# Designing a minibinder against a Uma2 family endonuclease from Myxococcota

Target sequence: MSAPVLENQPLRRLTRAEYDAMIEAGVFREDERIELVFGQLVAMSPIDPDHVESVATIDTILQLALAGRARVICGGSMAASADSEPEPDIYVTAFKRYWGELPSRAFLVVEVARSSLAYDRNEKALLYGISDVDEYWIVDHIHGVVEVRRDRHEGHWRSIQTYRRGDSIALLAFPDVVVSVTEILPPAITG

Starting binder sequence: MLTKEQKNELGKLVLEFHQLTDDPGVDIQELIDFFYKQAETGSFEEAKEEVRRLIEEEKKKRRRR

Structure prediction before any mutation:
């Protein structure tokens, strides 16, 4: 075999500080939907109407239930680690003002998933599992379920439970806040 | 002063160079500051061409092993 061997190497990883510097410098256009995950720039999946409705419903439920108790952030970035700055669909963090900073801790992260399901269950689950995140929900539009991950340990989630239409989920950090799975998923198709 | 469009265009080139190089002496903030200033005080087109040359050098290195 005498053909030249093209050496493929991964792209150089970015730190979150480098990513933030590029944002501040205007490197990215405002309509670019990107996030930083393990030092790599990742294009976020397209948003469809069902995704919008799930996010809006979850946001409304949590904002009303957690007013004065926690900060609910919809579509904002999180300073998850030195090499990651994800943009969760929704996350719940400590009740304070975040002028000039990104939160680095979450009681709850919620990702609404359809085309991104594999990414949310693998790369993102690992990311949140090594981050200061207590509870992680994957609102799975493909299978019509909500996957709830808790008890993180060194990048692994020791508790993974699936909730279906008709079930309710109590938030780990706020057990009085109970979310109906039926309310946050698209209607089931019958007939 | 560079426009938003110029910052995006030149900044993406600088990012591409940074992503291709394994030189630990290369710092993205310093590169952005340098090339944005070069473009502002000199020629935007020349700044872009210089970064394109750096990109091509890095692509060439990756093909060699």
């Amino acid at each position: 075999m005498s053909a030249p061997v093209l050496e493929n190497q991964p792209l150089r990883r970015l730190t979150r500080a480098e990513y933030d510097a590029m944002i501040e410098a205007g490197v990215f256009r405002e309509d670019e939907r990107i996030e930083l995950v393990f030092g790599q720039l990742v294009a976020m999946s397209p948003i469809d109407p069902d995704h919008v409705e799930s996010v809006a419903t979850i946001d409304t439920i949590l904002q009303l239930a957690l007013a004065g108790r926690a900060r609910v952030i919809c579509g904002g970035s999180m300073a998850a680690s030195a090499d990651s700055e994800p943009e969760p669909d929704i996350y719940v963090t400590a009740f304070k003002r975040y002028w000039g900073e990104l939160p680095s801790r979450a009681f709850l992260v919620v990702e609404v998933a359809r085309s991104s399901l594999a990414y949310d269950r693998n790369e993102k689950a690992l990311l949140y599992g090594i981050s200061d995140v207590d509870e992680y929900w994957i609102v799975d539009h493909i299978h019509g379920v909500v996957e709830v991950r808790r008890d993180r340990h060194e990048g692994h989630w020791r508790s993974i439970q699936t909730y279906r239409r008709g079930d309710s989920i109590a938030l780990l950090a706020f057990p009085d806040v109970v979310v109906s799975v039926t309310e946050i998923l698209p209607p089931a198709i019958t007939g | 002063m560079l426009t938003k469009e110029q910052k995006n265009e030149l900044g993406k080139l600088v990012l591409e160079f940074h992503q291709l190089t394994d030189d630990p002496g290369v710092d993205i903030q310093e590169l952005i500051d340098f090339f944005y200033k070069q473009a502002e005080t000199g020629s935007f087109e020349e700044a872009k061409e210089e970064v394109r040359r750096l990109i091509e050098e890095e692509k060439k290195k990756r093909r060699r092993r």

All structures and binding outcomes here are predictions, with no experimental affinity measurements behind them.

## Trial 1: G11->Y/R62->V

Binder G11, in helix 1, grazes target V27, while R62, in helix 3, hydrogen-bonds to the backbone of target Q9 and P10. What happens when both become hydrophobic?

Result: Predicted affinity decreases sharply, and the starting design remains the parent sequence. No reliable binding mode emerges. Tyrosine may crowd the interface, and valine cannot replace arginine's side-chain hydrogen bonds.

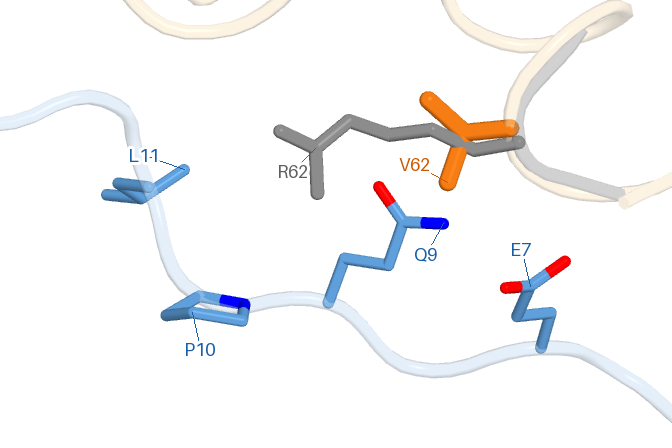
R62->V overlaid on the parent pose near target Q9 and P10, with the old side chain gray, the new one orange and target residues blue. Only one of the repeated predictions is pictured each time, with dashes for its possible hydrogen bonds; the text goes by what most predictions agree on, which may be fewer bonds.

## Trial 2: T21->A/R63->A

Binder T21, in helix 1, brushes target R12, and R63, in helix 3, has no lasting target contact. How do two alanines fare?

Result: The pair is predicted to weaken binding greatly and is dropped. The binder's placement becomes uncertain, which such sparse original contacts do not explain.

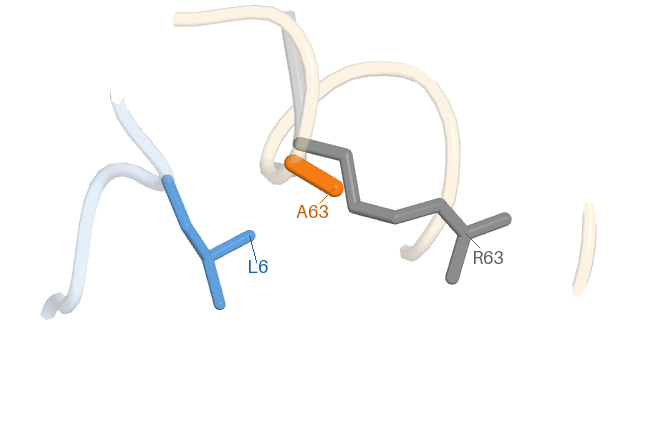
R63->A overlaid on the parent pose near target L6.

## Trial 3: K7->R/Q19->F

In binder helix 1, K7 skims target A25, G26 and V27. Q19 rests against target L11 and shares a backbone hydrogen bond with target R12. What do arginine and phenylalanine do here?

Result: A large decrease in predicted affinity leaves the parent sequence in place. The complex is not dependably modelled. A rigid ring at 19 might disturb the backbone pairing, though K7->R could also contribute.

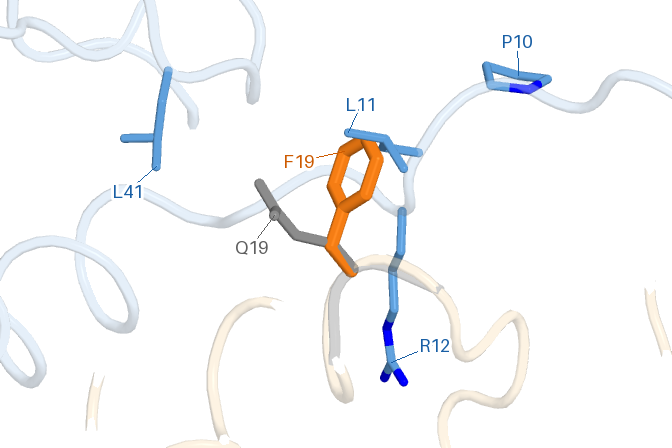
Q19->F overlaid on the parent pose near target L11 and R12.

## Trial 4: I28->N/Q29->W

In binder helix 2, I28 lies against target E18 and M22, and Q29 against target A21. How does a polar residue followed by a bulky aromatic one fare?

Result: Predicted affinity falls steeply, so neither mutation is kept. No clear docking arrangement appears. Asparagine probably suits the methionine surface poorly, and tryptophan may lack room.

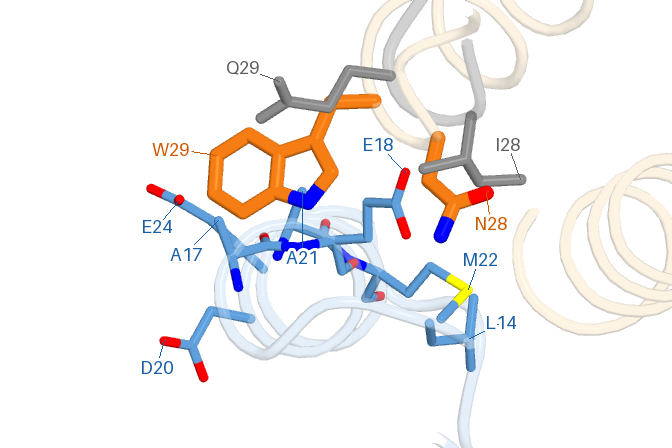
I28->N/Q29->W overlaid on the parent pose near target E18, A21 and M22.

## Trial 5: K12->L/I28->W

Binder K12, in helix 1, lies along target F28 and forms a salt bridge with target E32. I28 contacts target E18 and M22. What follows from leucine and tryptophan at these sites?

Result: This variant is predicted to bind much more weakly and is discarded. Its position on the target is unresolved. Leucine cannot form the salt bridge, and tryptophan may overfill isoleucine's space.

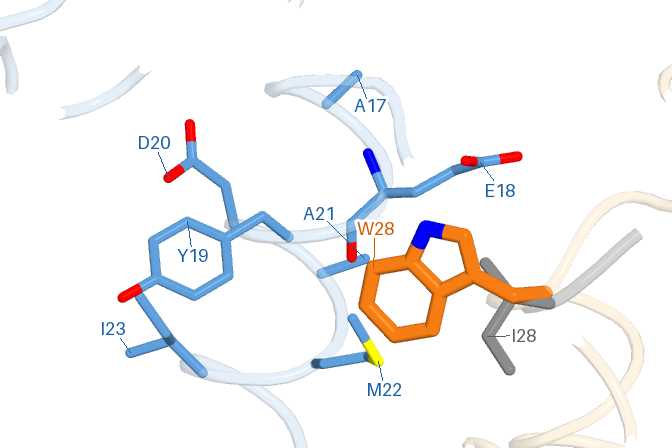
I28->W overlaid on the parent pose near target E18 and M22.

## Trial 6: N8->H/I32->L

Binder N8, in helix 1, hydrogen-bonds to the backbone of target V27 and leans on target R29. I32, in helix 2, touches target M22 and A25. What do histidine and leucine change?

Result: The pair is predicted to strengthen binding, and this variant becomes the parent sequence. H8 keeps the earlier contacts and adds hydrogen bonds to target R29 and, backbone to backbone, target G26. L32 meets target M22 and V27.

Elsewhere, binder E5 gains a salt bridge with target R29 and binder Y36 a hydrogen bond to the backbone of target A25, while binder H18 loses its hydrogen bond to target R12. A closer fit along this target loop is plausible, but neither mutation can be credited alone.

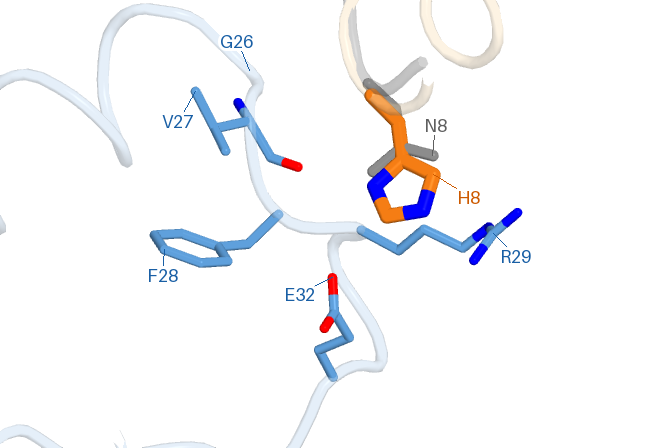
N8->H beside target G26, V27 and R29.

## Trial 7: K4->L/E5->R

Early in binder helix 1, K4 and E5 form salt bridges with target E30 and R29, respectively. What if one charge is removed and the other reversed?

Result: Predicted affinity drops heavily, and the parent sequence stays. The model finds no convincing arrangement. Both salt bridges are probably forfeited, and the new arginine may repel target R29.

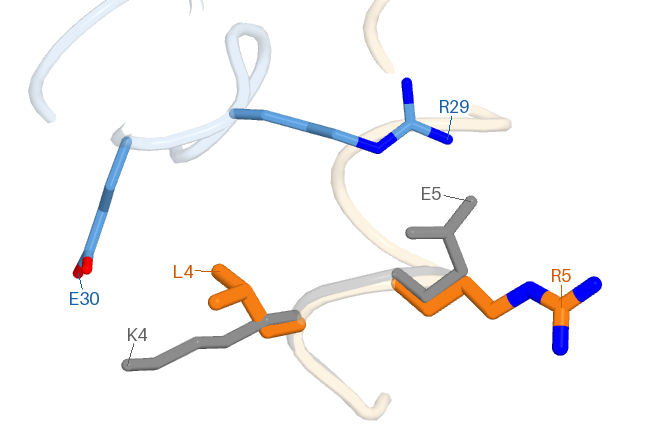
K4->L/E5->R overlaid on the parent pose near target R29 and E30.

## Trial 8: K7->M/I28->Y

Binder K7 lightly touches target A25 through V27, and I28 sits against target E18 and M22. How do methionine and tyrosine compare?

Result: They are predicted to weaken binding severely and are set aside. The docking is uncertain. Tyrosine may fit poorly at 28, as suspected for tryptophan, but the loss of charge at 7 could also matter.

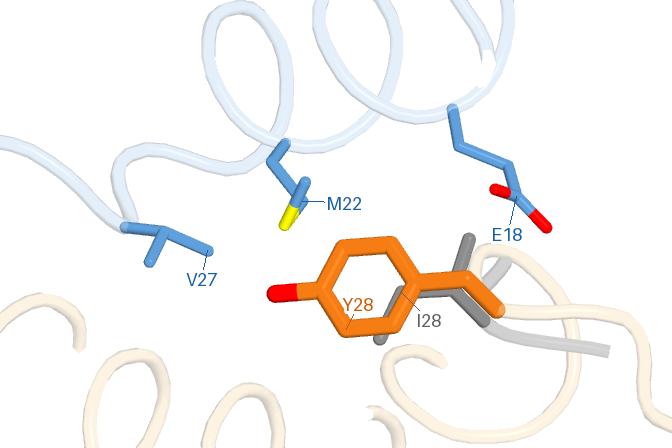
I28->Y overlaid on the parent pose near target E18, M22 and V27.

## Trial 9: H8->I/T21->N

Binder H8 hydrogen-bonds to target G26, V27 and R29, whereas T21 only grazes target R12. What is the effect of isoleucine and asparagine?

Result: The parent sequence is retained, as predicted affinity decreases greatly. No trustworthy complex is obtained. Isoleucine's side chain cannot hydrogen-bond, which may loosen the hold on the target loop.

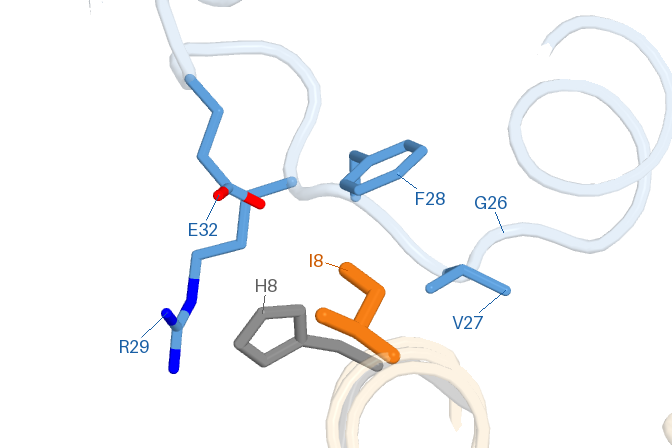
H8->I overlaid on the parent pose near target G26, V27 and R29.

## Trial 10: K7->S/L20->H

In binder helix 1, K7 has glancing contact with target A25 through V27, and L20 with target L11. What do serine and histidine bring?

Result: Predicted binding is far weaker, so both are dropped. The binder has no well-defined placement. The faint original contacts offer little explanation, although serine may destabilize the helix.

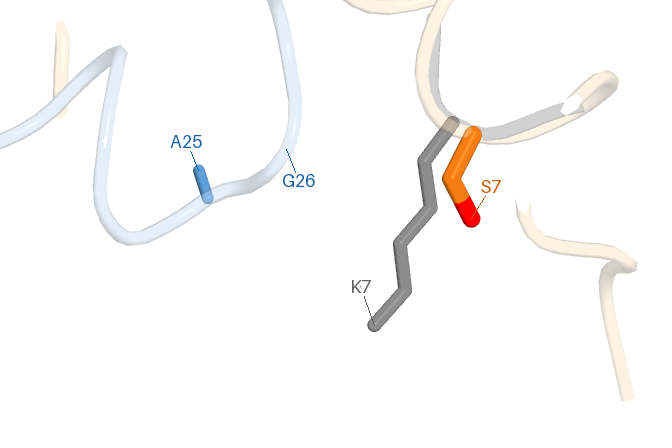
K7->S overlaid on the parent pose near target A25 and G26.

## Trial 11: L15->H/L32->A

Binder L15, in helix 1, nestles among target L14, M22, F28 and L41. L32 covers target M22 and V27. How does replacing both leucines play out?

Result: The mutations are predicted to weaken binding drastically and are not kept. The bound arrangement is unclear. Histidine puts polar atoms into a hydrophobic patch and alanine shortens the side chain, so both probably erode the packing.

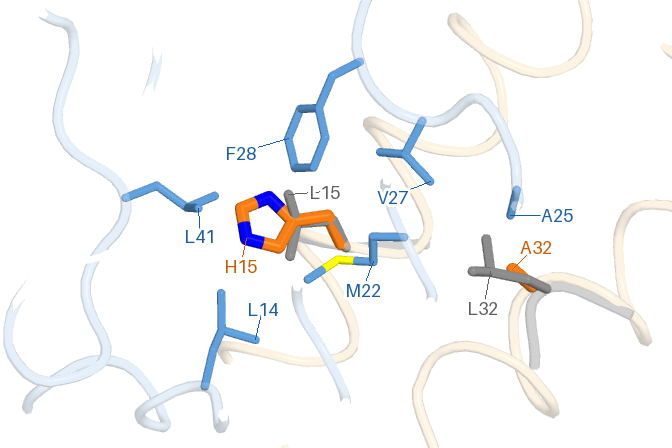
L15->H/L32->A overlaid on the parent pose near target L14, M22, V27, F28 and L41.

## Trial 12: K7->N/H8->E

Binder K7 skims target A25 through V27, next to H8's hydrogen bonds with target G26, V27 and R29. What happens with asparagine and glutamate?

Result: Predicted affinity decreases markedly, leaving the parent sequence unchanged. The binder docks differently, with N7 hydrogen-bonding to the backbone of target E154 and E8 touching target I130. The shift suggests that this pair supports the original site poorly.

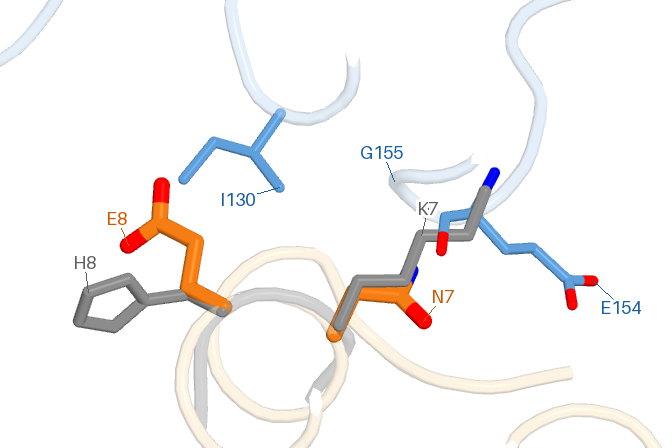
K7->N/H8->E near target I130, E154 and G155, with the parent binder overlaid on the new pose.

## Trial 13: K4->L/Q19->R

Binder K4 pairs with target E30, while Q19 contacts target L11 and the backbone of target R12. How do leucine and arginine perform?

Result: A large predicted loss of affinity rules out the pair. No dependable binding mode is found. Leucine gives up the salt bridge, and arginine may be unwelcome beside target R12.

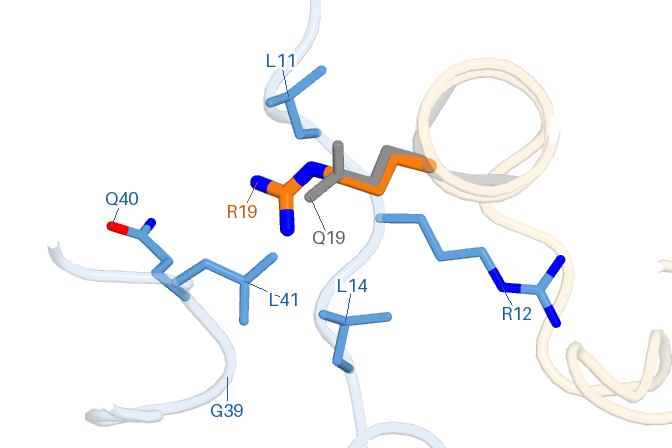
Q19->R overlaid on the parent pose near target L11, R12 and L14.

## Trial 14: I28->V/R65->K

Binder I28 touches target E18 and M22, and the terminal R65 touches target Q9. What do two conservative mutations do?

Result: They are predicted to weaken binding greatly, and the parent sequence stands. V28 keeps the same partners, while K65 makes no persistent contact. Valine may fill the space less fully, but these modest changes do not readily explain so large a loss.

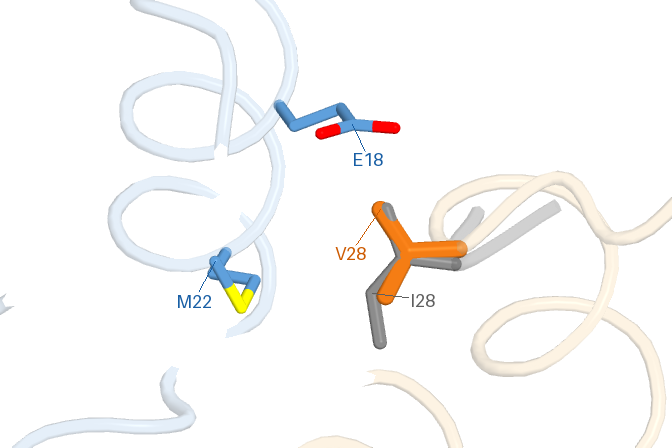
I28->V beside target E18 and M22.

## Trial 15: H18->Y/T21->A

Toward the end of binder helix 1, H18 rests on target R12 and T21 brushes it. What comes of tyrosine and alanine?

Result: Predicted affinity increases substantially, making this the new parent sequence. Y18 hydrogen-bonds to target R12 and E18 and lies against both, as well as target L14. A21 has no lasting contact. Binder Q19 gains contact with target L14 and another hydrogen bond to the backbone of target R12, and binder D22 now touches that arginine.

Tyrosine's larger ring and hydroxyl plausibly suit this mixed hydrophobic and charged surface, though its effect is not isolated. T21->A also appears in trial 2, so its effect may depend on the surrounding sequence.

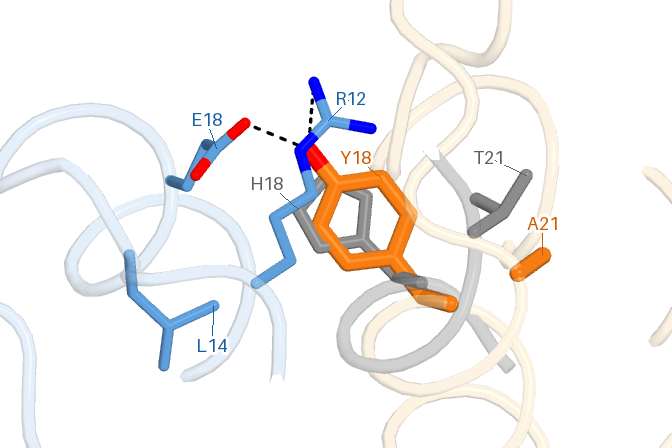
H18->Y/T21->A near target R12, L14 and E18.

## Trial 16: Q19->L/R62->K

Binder Q19 contacts target L11 and L14 and hydrogen-bonds to the backbone of target R12. R62 hydrogen-bonds to the backbone of target Q9. How do leucine and lysine compare?

Result: Predicted affinity decreases, and neither is carried forward. L19 touches target R12 and L14 without the hydrogen bonds, and K62 only grazes target Q9. Binder L15, L20 and D23 also lose their respective contacts with target L14, L11 and R12. Hydrophobic contact at 19 apparently cannot make up for these losses.

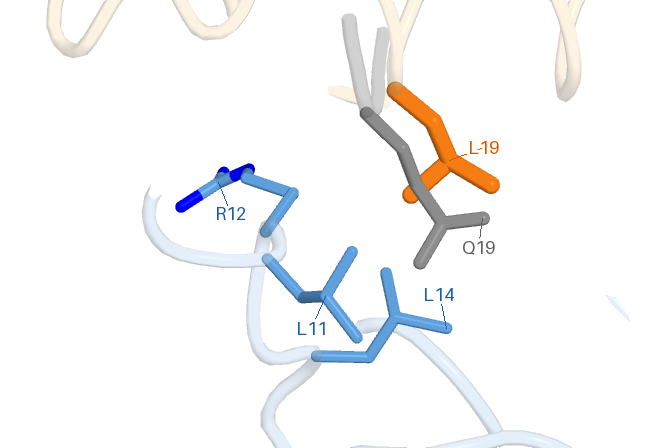
Q19->L beside target L11, R12 and L14.

## Trial 17: D27->S/R64->A

Neither binder D27, in the loop before helix 2, nor R64, in helix 3, touches the target consistently. What does removing their charges do?

Result: Predicted affinity is essentially unchanged, and the parent sequence is kept. Neither replacement makes a lasting contact. Around target R12, binder Y18, A21 and D22 gain backbone hydrogen bonds, while earlier contacts from binder Y18, Q19 and D22 disappear. These exchanges may roughly cancel.

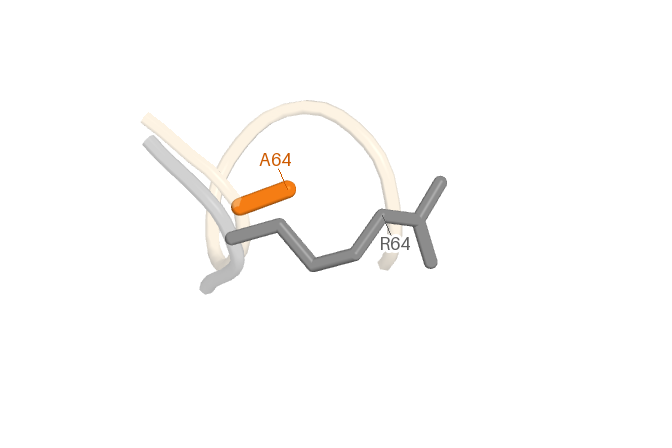
R64->A, with no target residue near enough to draw.

## Trial 18: K7->P/D23->Q

Binder K7 skims target A25 through V27, and D23, in the loop after helix 1, hydrogen-bonds through its backbone to target R12. What do proline and glutamine do?

Result: The pair is predicted to weaken binding considerably and is discarded. P7 has no lasting contact, and Q23 only brushes target R12. Binder K4 loses its salt bridge with target E30. Binder H8 loses its hydrogen bond to target R29 and bonds differently to target G26. Proline probably distorts helix 1, and new backbone hydrogen bonds from binder Y18 and A21 to target R12 apparently do not compensate.

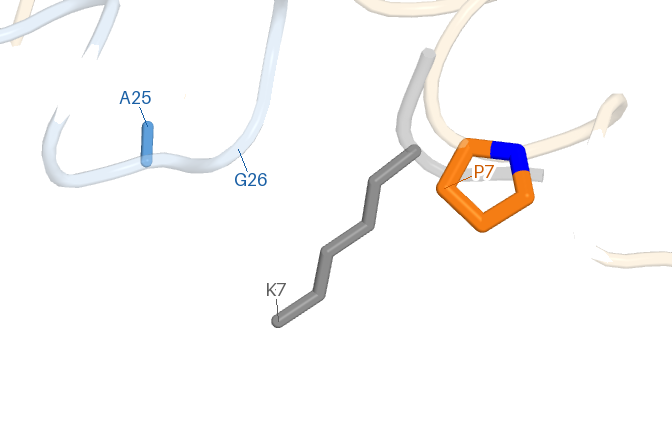
K7->P near target A25 and G26.

## The final design

The best design comes from trial 15 and carries N8->H/H18->Y/T21->A/I32->L. Its interface is confidently modelled, and its predicted affinity is far higher than that of the start.

Final binder sequence: MLTKEQKHELGKLVLEFYQLADDPGVDIQELLDFFYKQAETGSFEEAKEEVRRLIEEEKKKRRRR

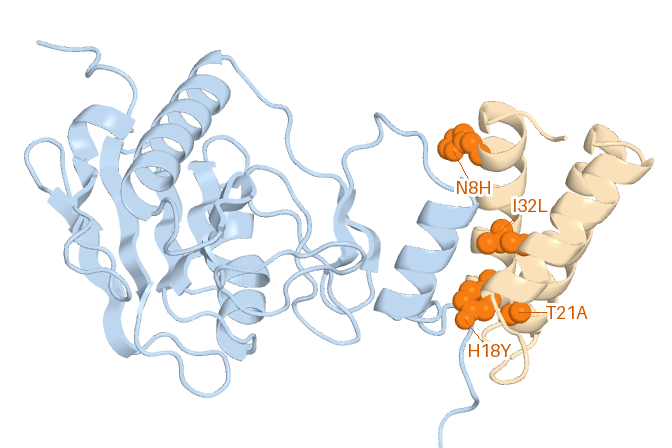
The whole final complex, with the target pale blue, the binder pale orange and side chains that differ from the start as orange spheres.

## What this target wants from a binder

The predictions favor medium-sized aliphatic side chains at binder L15, I28 and L32, covering the hydrophobic patch formed by target L14, M22, V27 and F28. Around it, they favor side chains that can both pack and hydrogen-bond: binder H8 at the target loop from G26 to R29, Y18 between target R12 and E18, and Q19 along the backbone of target R12. Binder Y36 and R62 reach the backbone of target A25 and Q9, respectively.

Complementary charges complete the modelled interface, with binder K4, E5, K12 and D22 facing target E30, R29, E32 and R12, in that order.

The predictions argue against breaking these charge pairs, putting polar or aromatic residues at 15 or 28, shrinking 28 or 32, and placing proline in helix 1. Every variant that replaces binder K7 also fares poorly, despite its light contacts. Because all mutations come in pairs, these preferences for individual positions remain inferences.